Scientist: The target is a putative nuclease, or possibly one domain of it. Its sequence is MATTPEGRVKNRLKAMLKKLNVWYYMPQAGPFGRAGIPDLILIVEGRFVGVECKADRRKKPTPLQVTAMQQIEDAGGKCFVVCDYDTQDELERWITDASDTEGSRFST

The starting design, a 66-residue minibinder, is QETAIEIVLKITEAFRKSLGGKKPTKEQKKQMRAFLKIFDRAAAAGDDEESAAVRKLLKKLAKLFD

Backbone model:
Amino acid sequence: MATTPEGRVKNRLKAMLKKLNVWYYMPQAGPFGRAGIPDLILIVEGRFVGVECKADRRKKPTPLQVTAMQQIEDAGGKCFVVCDYDTQDELERWITDASDTEGSRFST
Amino acid sequence: QETAIEIVLKITEAFRKSLGGKKPTKEQKKQMRAFLKIFDRAAAAGDDEESAAVRKLLKKLAKLFD
Repeated sequence: MATTPEGRVKNRLKAMLKKLNVWYYMPQAGPFGRAGIPDLILIVEGRFVGVECKADRRKKPTPLQVTAMQQIEDAGGKCFVVCDYDTQDELERWITDASDTEGSRFST
Repeated sequence: QETAIEIVLKITEAFRKSLGGKKPTKEQKKQMRAFLKIFDRAAAAGDDEESAAVRKLLKKLAKLFD
């Protein structure tokens, strides 16, 4: 199966999350495929994280995706757009920092 | 392929598991309700029986995190 540029971003991100033993879920497109639901949903130390994957920095989230990410952040969650190694590293650092704070304080 | 109901239930279960048997905090409940609202907006765009069933499930789940 040929892998698209966005698919490569997703695959690399999944490998990083598995290495860190982070629970993630990728909702499959169905009747709700254009609802703005993030590509990945993580739960990190009891906090919801939405991650949108794009093929490169020129690709922007759709208005529905922006709305969903804003709702998550307004409620105290966190959102990222991952399109390259730098943006993935930013997410990785955030996860590592959240997990290292007293190790168990965010595991509720 | 997963149904919308299966997706919602998987995320809800992962959230419950992440609590480690503790009651959710006010902030955690707020986050879960925000997530349920995103799915409800998606289901509201549909006019079929599956969409109506998803909205009923989301209403029940929202009460658990009220």

Where does it sit?

Colleague: Its first two helices cover a largely hydrophobic site, with target Ile41 and Phe48 on strands, Trp23 and Tyr25 in a loop, and Phe32 and Ile72 in helices. Every structure and outcome here is computed, and none comes from measurement.

Scientist: The first trial makes four binder swaps: Ile7 to Met, Phe15 to Val, Ile38 to Leu and Ser51 to Leu. How does it fare?

Colleague: It ranks lower than the start, which remains our template, the best design so far. Met7 reaches more of the target, Val15 keeps target Phe48, and Leu38 trades target Gln71 for Ile37. The contacts single out no culprit.

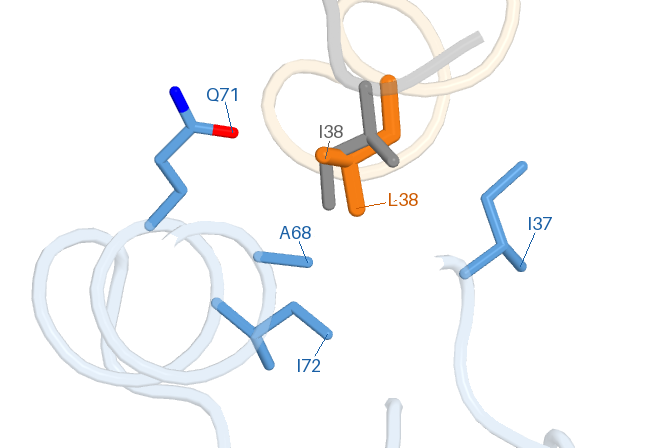
Ile38 to Leu near target Ile37, Ala68, Gln71 and Ile72, with the old side chain gray, the new orange and the target blue. Only one of the repeated predictions is pictured each time, with dashes for its possible hydrogen bonds; a bond that most other predictions lack is treated as absent in the text.

Scientist: What about Gln28 to Tyr with Gln31 to Val, in helix 2?

Colleague: Predicted affinity is lower. Position 28 only grazes the target either way, but Gln31 hydrogen-bonds to the backbone of target Phe48 and Gly76. Valine's side chain cannot, which may explain the loss.

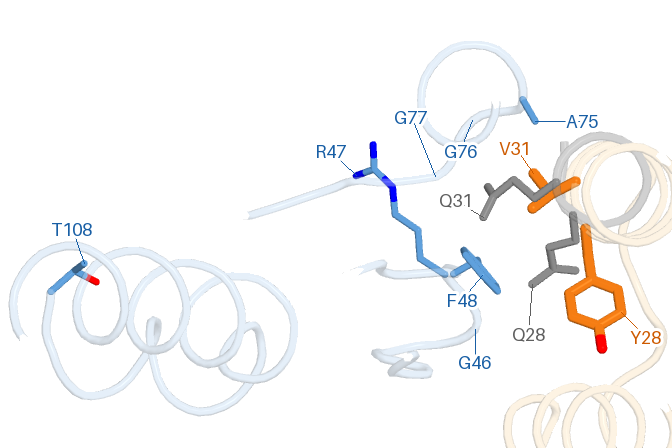
Gln31 to Val and Gln28 to Tyr near target Gly46, Phe48 and Gly76.

Scientist: And Gln1 to His, Ala4 to Val, Ser18 to Ala and Ile38 to Phe?

Colleague: That is inferior by the score. Val4 loses alanine's contact with target Phe32, and Phe38 exchanges target Gln71 for Ile37. Either could contribute.

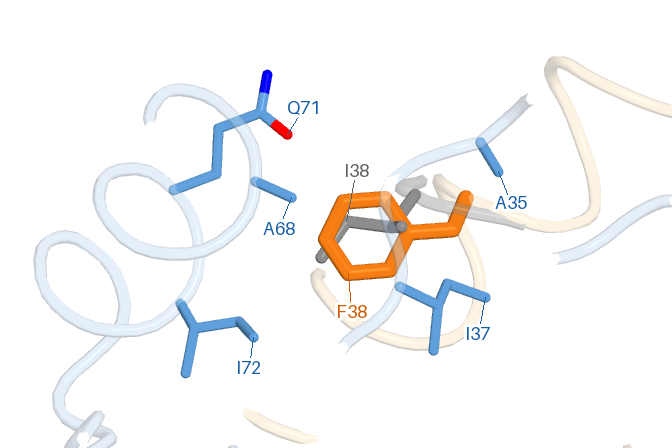
Ile38 to Phe near target Ile37, Ala68, Gln71 and Ile72.

Scientist: Ala14 to Asn with Phe35 to Met?

Colleague: A large predicted gain, and this becomes the template. Asn14 lies against target Trp23, as alanine does. Met35 keeps target Phe48 and moves from Ile41 to Ile72, while binder Ser18 gains a hydrogen bond to the backbone of target Gly46. Flexible methionine may let the helices settle better, but the swaps share the credit.

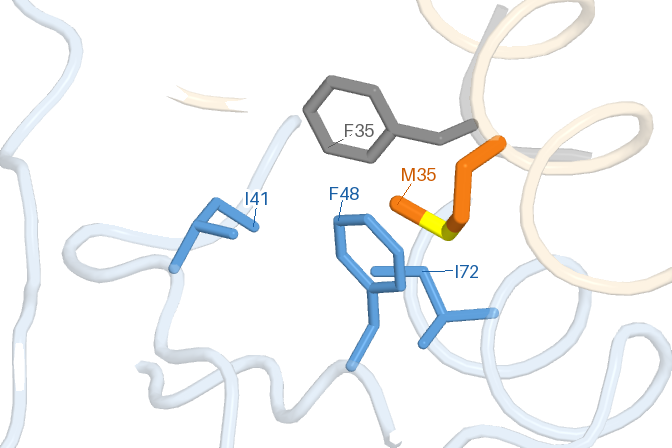
Phe35 to Met among target Ile41, Phe48 and Ile72.

Scientist: How about Gln1 to Leu and Phe15 to Leu?

Colleague: Together they rank far lower. The terminal residue has little contact to lose. In helix 1, Phe15 rests on target Gly46 and Phe48, whereas leucine reaches only Phe48, so I suspect the missing ring.

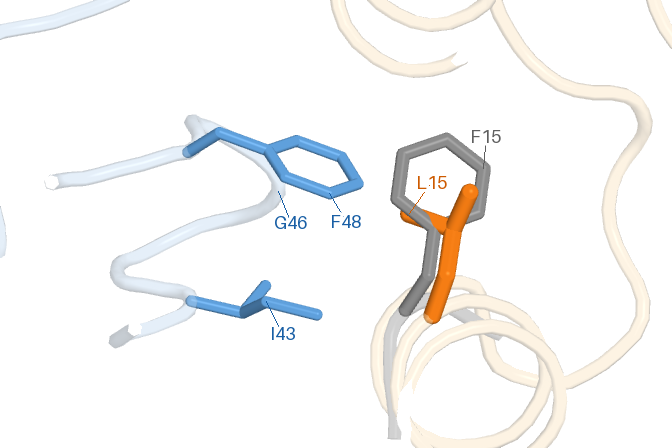
Phe15 to Leu near target Ile43, Gly46 and Phe48.

Scientist: And Phe15 to Met alone?

Colleague: Predicted affinity is much lower, although methionine keeps both contacts and adds target Ile43. Touching the same residues seems insufficient: a flat, rigid ring probably fits here better than a flexible chain.

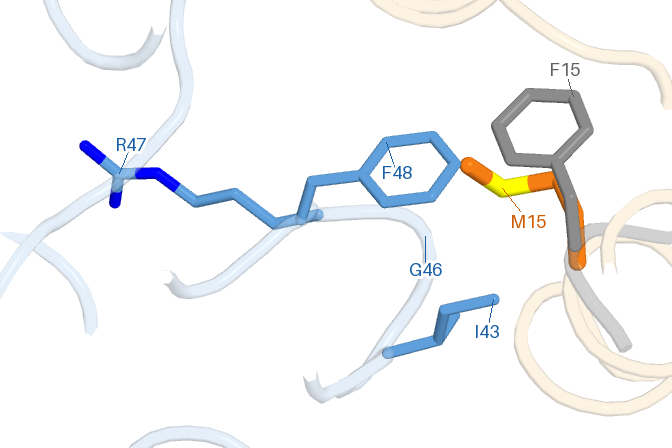
Phe15 to Met near target Ile43, Gly46 and Phe48.

Scientist: What do Gln1 to Asn and Ser18 to Val do?

Colleague: They bring a large predicted loss. Val18 meets target Ile43 but lacks the hydroxyl that serine offers the backbone of target Gly46. Binder Phe15 and Gln31 also lose hold of that glycine, suggesting a wider disturbance.

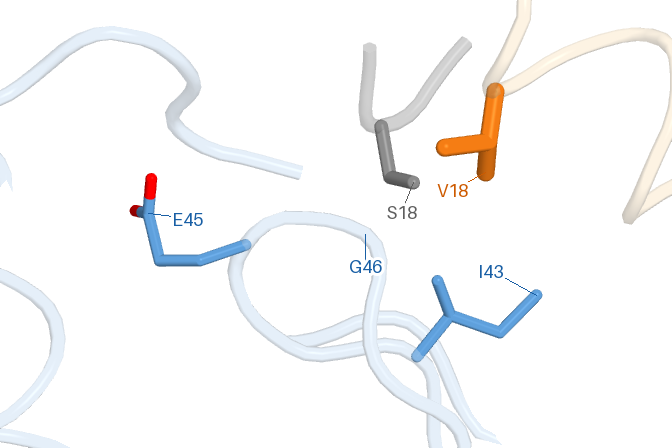
Ser18 to Val near target Ile43, Glu45 and Gly46.

Scientist: Val8 to Asn with Lys10 to Tyr, in helix 1?

Colleague: The pair is predicted to be very damaging. Tyr10 gains packing on target Trp23 and Tyr25, but Asn8 gives up valine's contact with target Phe32. A polar amide may suit that aromatic neighbour poorly.

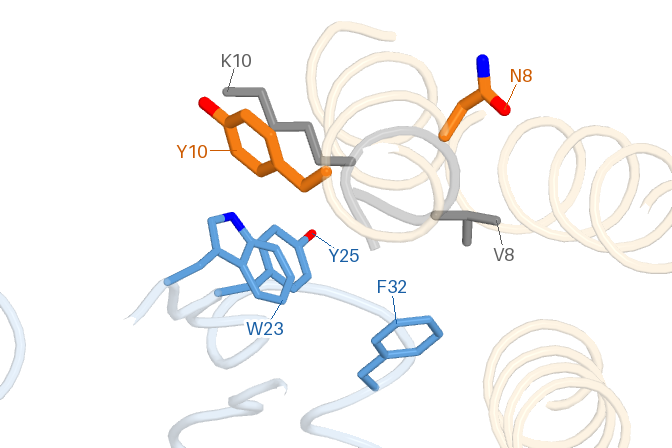
Lys10 to Tyr and Val8 to Asn near target Trp23, Tyr25 and Phe32.

Scientist: Ile7 to Lys, Ile11 to Asn, Asn14 to Gln and Ile38 to Lys?

Colleague: This ranks far lower, and its placement is too uncertain to read new contacts. In the template, the three isoleucines cover target residues including Tyr25, Phe48 and Ile72. Making them all polar or charged plausibly removes too much hydrophobic surface.

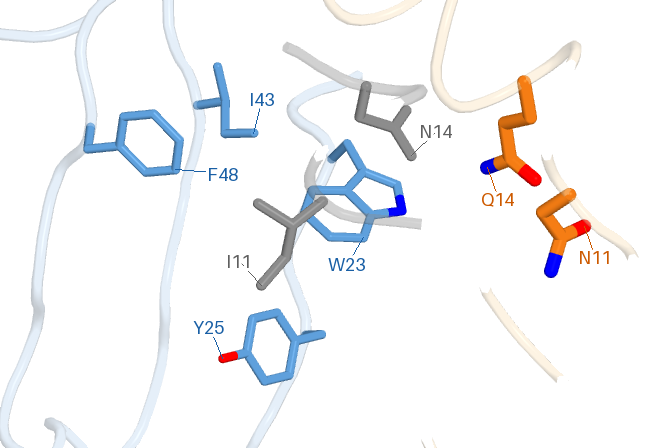
Asn14 to Gln and Ile11 to Asn, overlaid on the template's pose near target Trp23, Tyr25, Ile43 and Phe48.

Scientist: What about Ile7 to Thr, Gln31 to Ala, Gly46 to Leu and Asp66 to Gln?

Colleague: They are predicted to be tolerated, ranking about level, and the template stays. Ala31 loses glutamine's backbone hydrogen bonds, while Thr7 gains a hydrogen bond to target Tyr25 and binder Leu46 reaches target Pro31 and Phe32. Gains and losses may cancel.

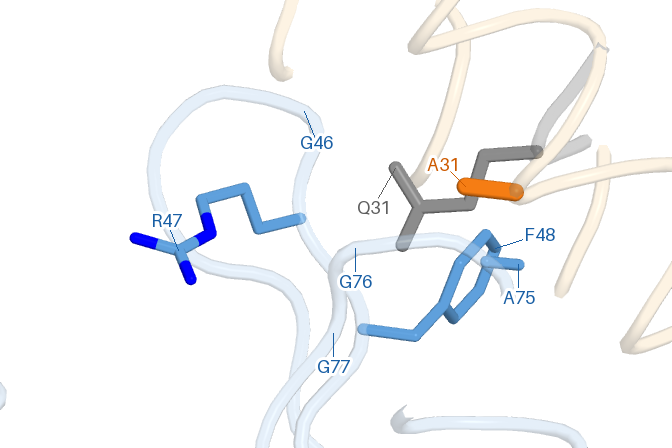
Gln31 to Ala near target Gly46, Arg47, Phe48 and Gly76.

Scientist: And Ile7 to Thr with Phe15 to Tyr, Ala43 to Leu and Phe65 to Tyr?

Colleague: That is superior by the score, and all four carry forward. Tyr15 keeps the ring and adds a hydrogen bond to the backbone of target Gly46. Binder Leu43 covers target Pro31 and Phe32, where alanine just brushes the proline. Thr7 adds target Pro27, and Tyr65 has no lasting contact. No swap is isolated.

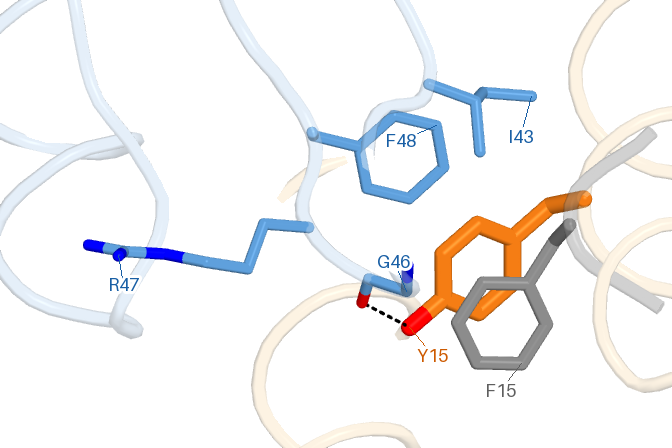
Phe15 to Tyr near target Ile43, Gly46 and Phe48.

Scientist: Lys10 to Glu?

Colleague: Predicted affinity is essentially unchanged, so lysine stays. Both side chains lie on target Tyr25, suggesting that the sign of the charge matters little here.

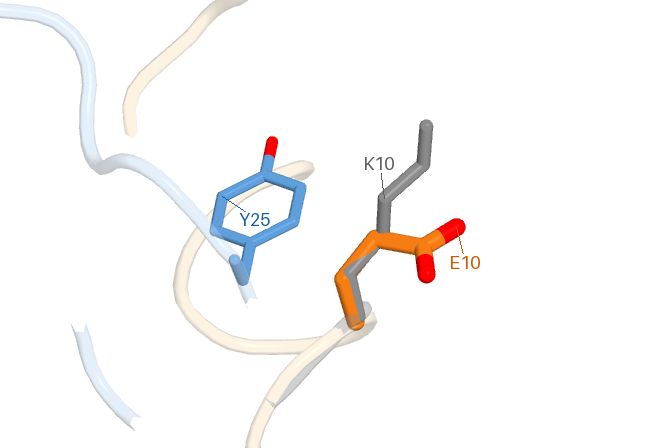
Lys10 to Glu beside target Tyr25.

Scientist: In helix 2, Lys30 to Met, Phe39 to Tyr, Ala42 to Met and Leu43 to Val?

Colleague: A large predicted loss, with no reliable pose. In the template, binder Phe39, Ala42 and Leu43 all meet target Phe32. A new hydroxyl or the bulkier methionine might disrupt that cluster, but this is conjecture.

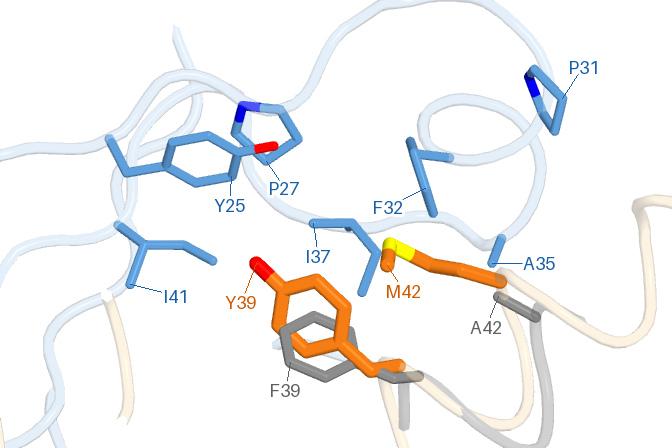
Ala42 to Met and Phe39 to Tyr near target Pro31, Phe32, Ile37 and Ile41.

Scientist: Tyr15 to Ile, Lys30 to Tyr, Ala34 to Glu and Leu43 to Met?

Colleague: The set is far inferior by the score. Ile15 retains only target Ile43, losing Phe48 and the hydrogen bond to Gly46. The other three keep or add packing, so the lost ring is again my suspect.

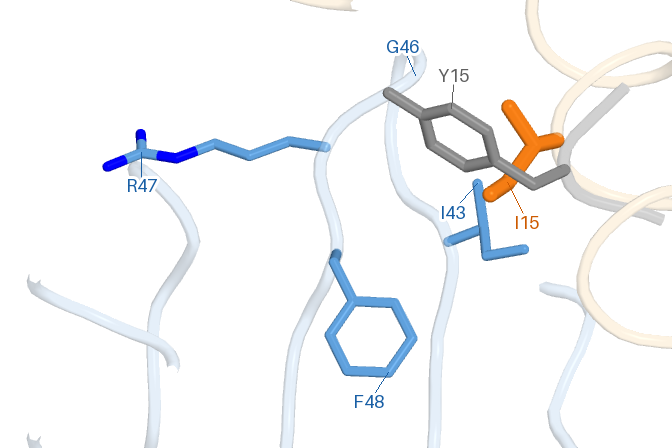
Tyr15 to Ile near target Ile43, Gly46 and Phe48.

Scientist: What about the binder's Gly46 to Leu by itself?

Colleague: It ranks far lower. Leucine gains target Pro31, but binder Thr7, Lys10 and Ile11 lose their contacts with target Pro27, Tyr25 and Ile41, respectively. Bulk in this loop may shift the binder. The earlier tolerance comes with other swaps and a different template.

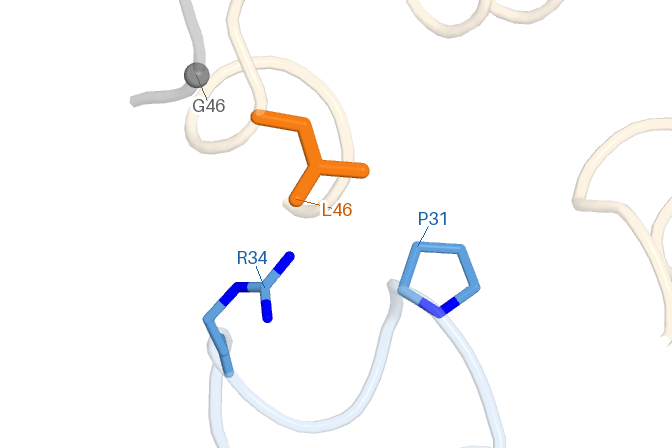
Binder Gly46 to Leu near target Pro31 and Arg34.

Scientist: Ile5 to Ala and Lys37 to Arg?

Colleague: Predicted affinity is lower, though neither position steadily touches the target, before or after. Binder Thr7, Ile11 and Gln31 each lose a contact, so the effect may be indirect, but its cause is unclear.

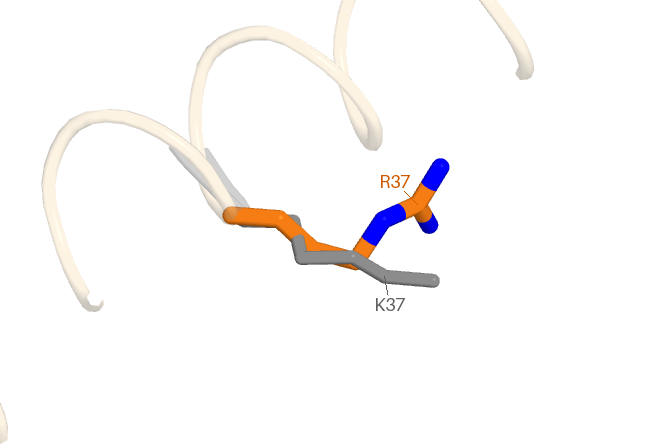
Lys37 to Arg, with no target residue close enough to show.

Scientist: And Thr7 to Val?

Colleague: It is predicted to be advantageous and becomes the template. Both residues touch target Tyr25, Pro27 and Phe32. Valine keeps threonine's shape but has a methyl for the hydroxyl, which probably suits these rings better. Binder Val8 also regains target Phe32, and binder Glu2 gains a hydrogen bond to the backbone of target Gln28.

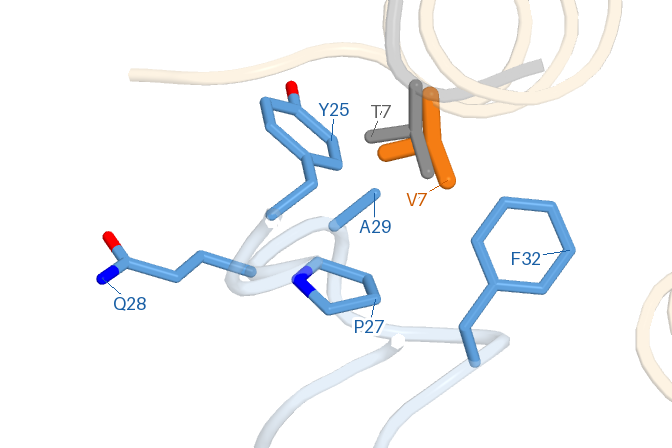
Thr7 to Val among target Tyr25, Pro27 and Phe32.

Scientist: Which design is best overall?

Colleague: That one, which ranks far higher than the start and has a confidently predicted interface. It carries Val7, Asn14, Tyr15, Met35, Leu43 and Tyr65, and its sequence is QETAIEVVLKITENYRKSLGGKKPTKEQKKQMRAMLKIFDRALAAGDDEESAAVRKLLKKLAKLYD

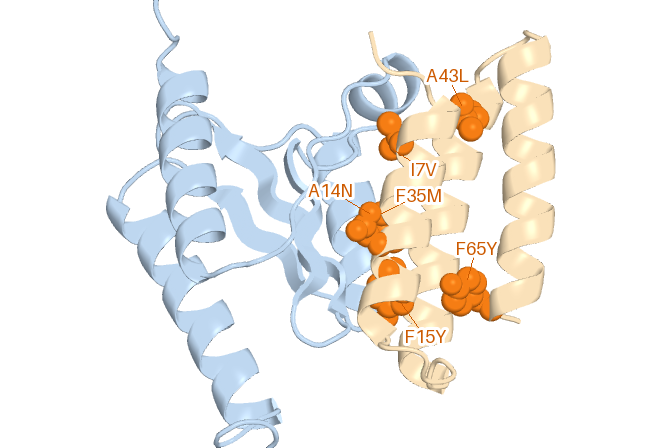
The final complex, target pale blue and binder pale orange, with side chains changed from the start as orange spheres.

Scientist: So what does this target want from a binder?

Colleague: The predictions favor a hydrophobic centre edged with hydrogen bonds. The clearest preferences are an aromatic ring at binder position 15, against target Gly46 and Phe48, and a compact nonpolar residue at 7, against target Tyr25, Pro27 and Phe32.

Other support comes from combined swaps or contacts alone. Binder Ile11, Met35 and Ile38 cover the target's hydrophobic patch from Ile41 and Phe48 to Ile72, while binder Ala4, Val8, Phe39, Ala42 and Leu43 surround target Phe32. At the edges, binder Asn14 hydrogen-bonds to target Trp23, and binder Gln31 to the target backbone. Position 10 accepts either charge.

The predictions argue against nonaromatic residues at 15, against making several core positions polar at once, and against leucine for the binder's Gly46 once Leu43 and its companion swaps are in place. An added contact does not by itself bring a predicted gain.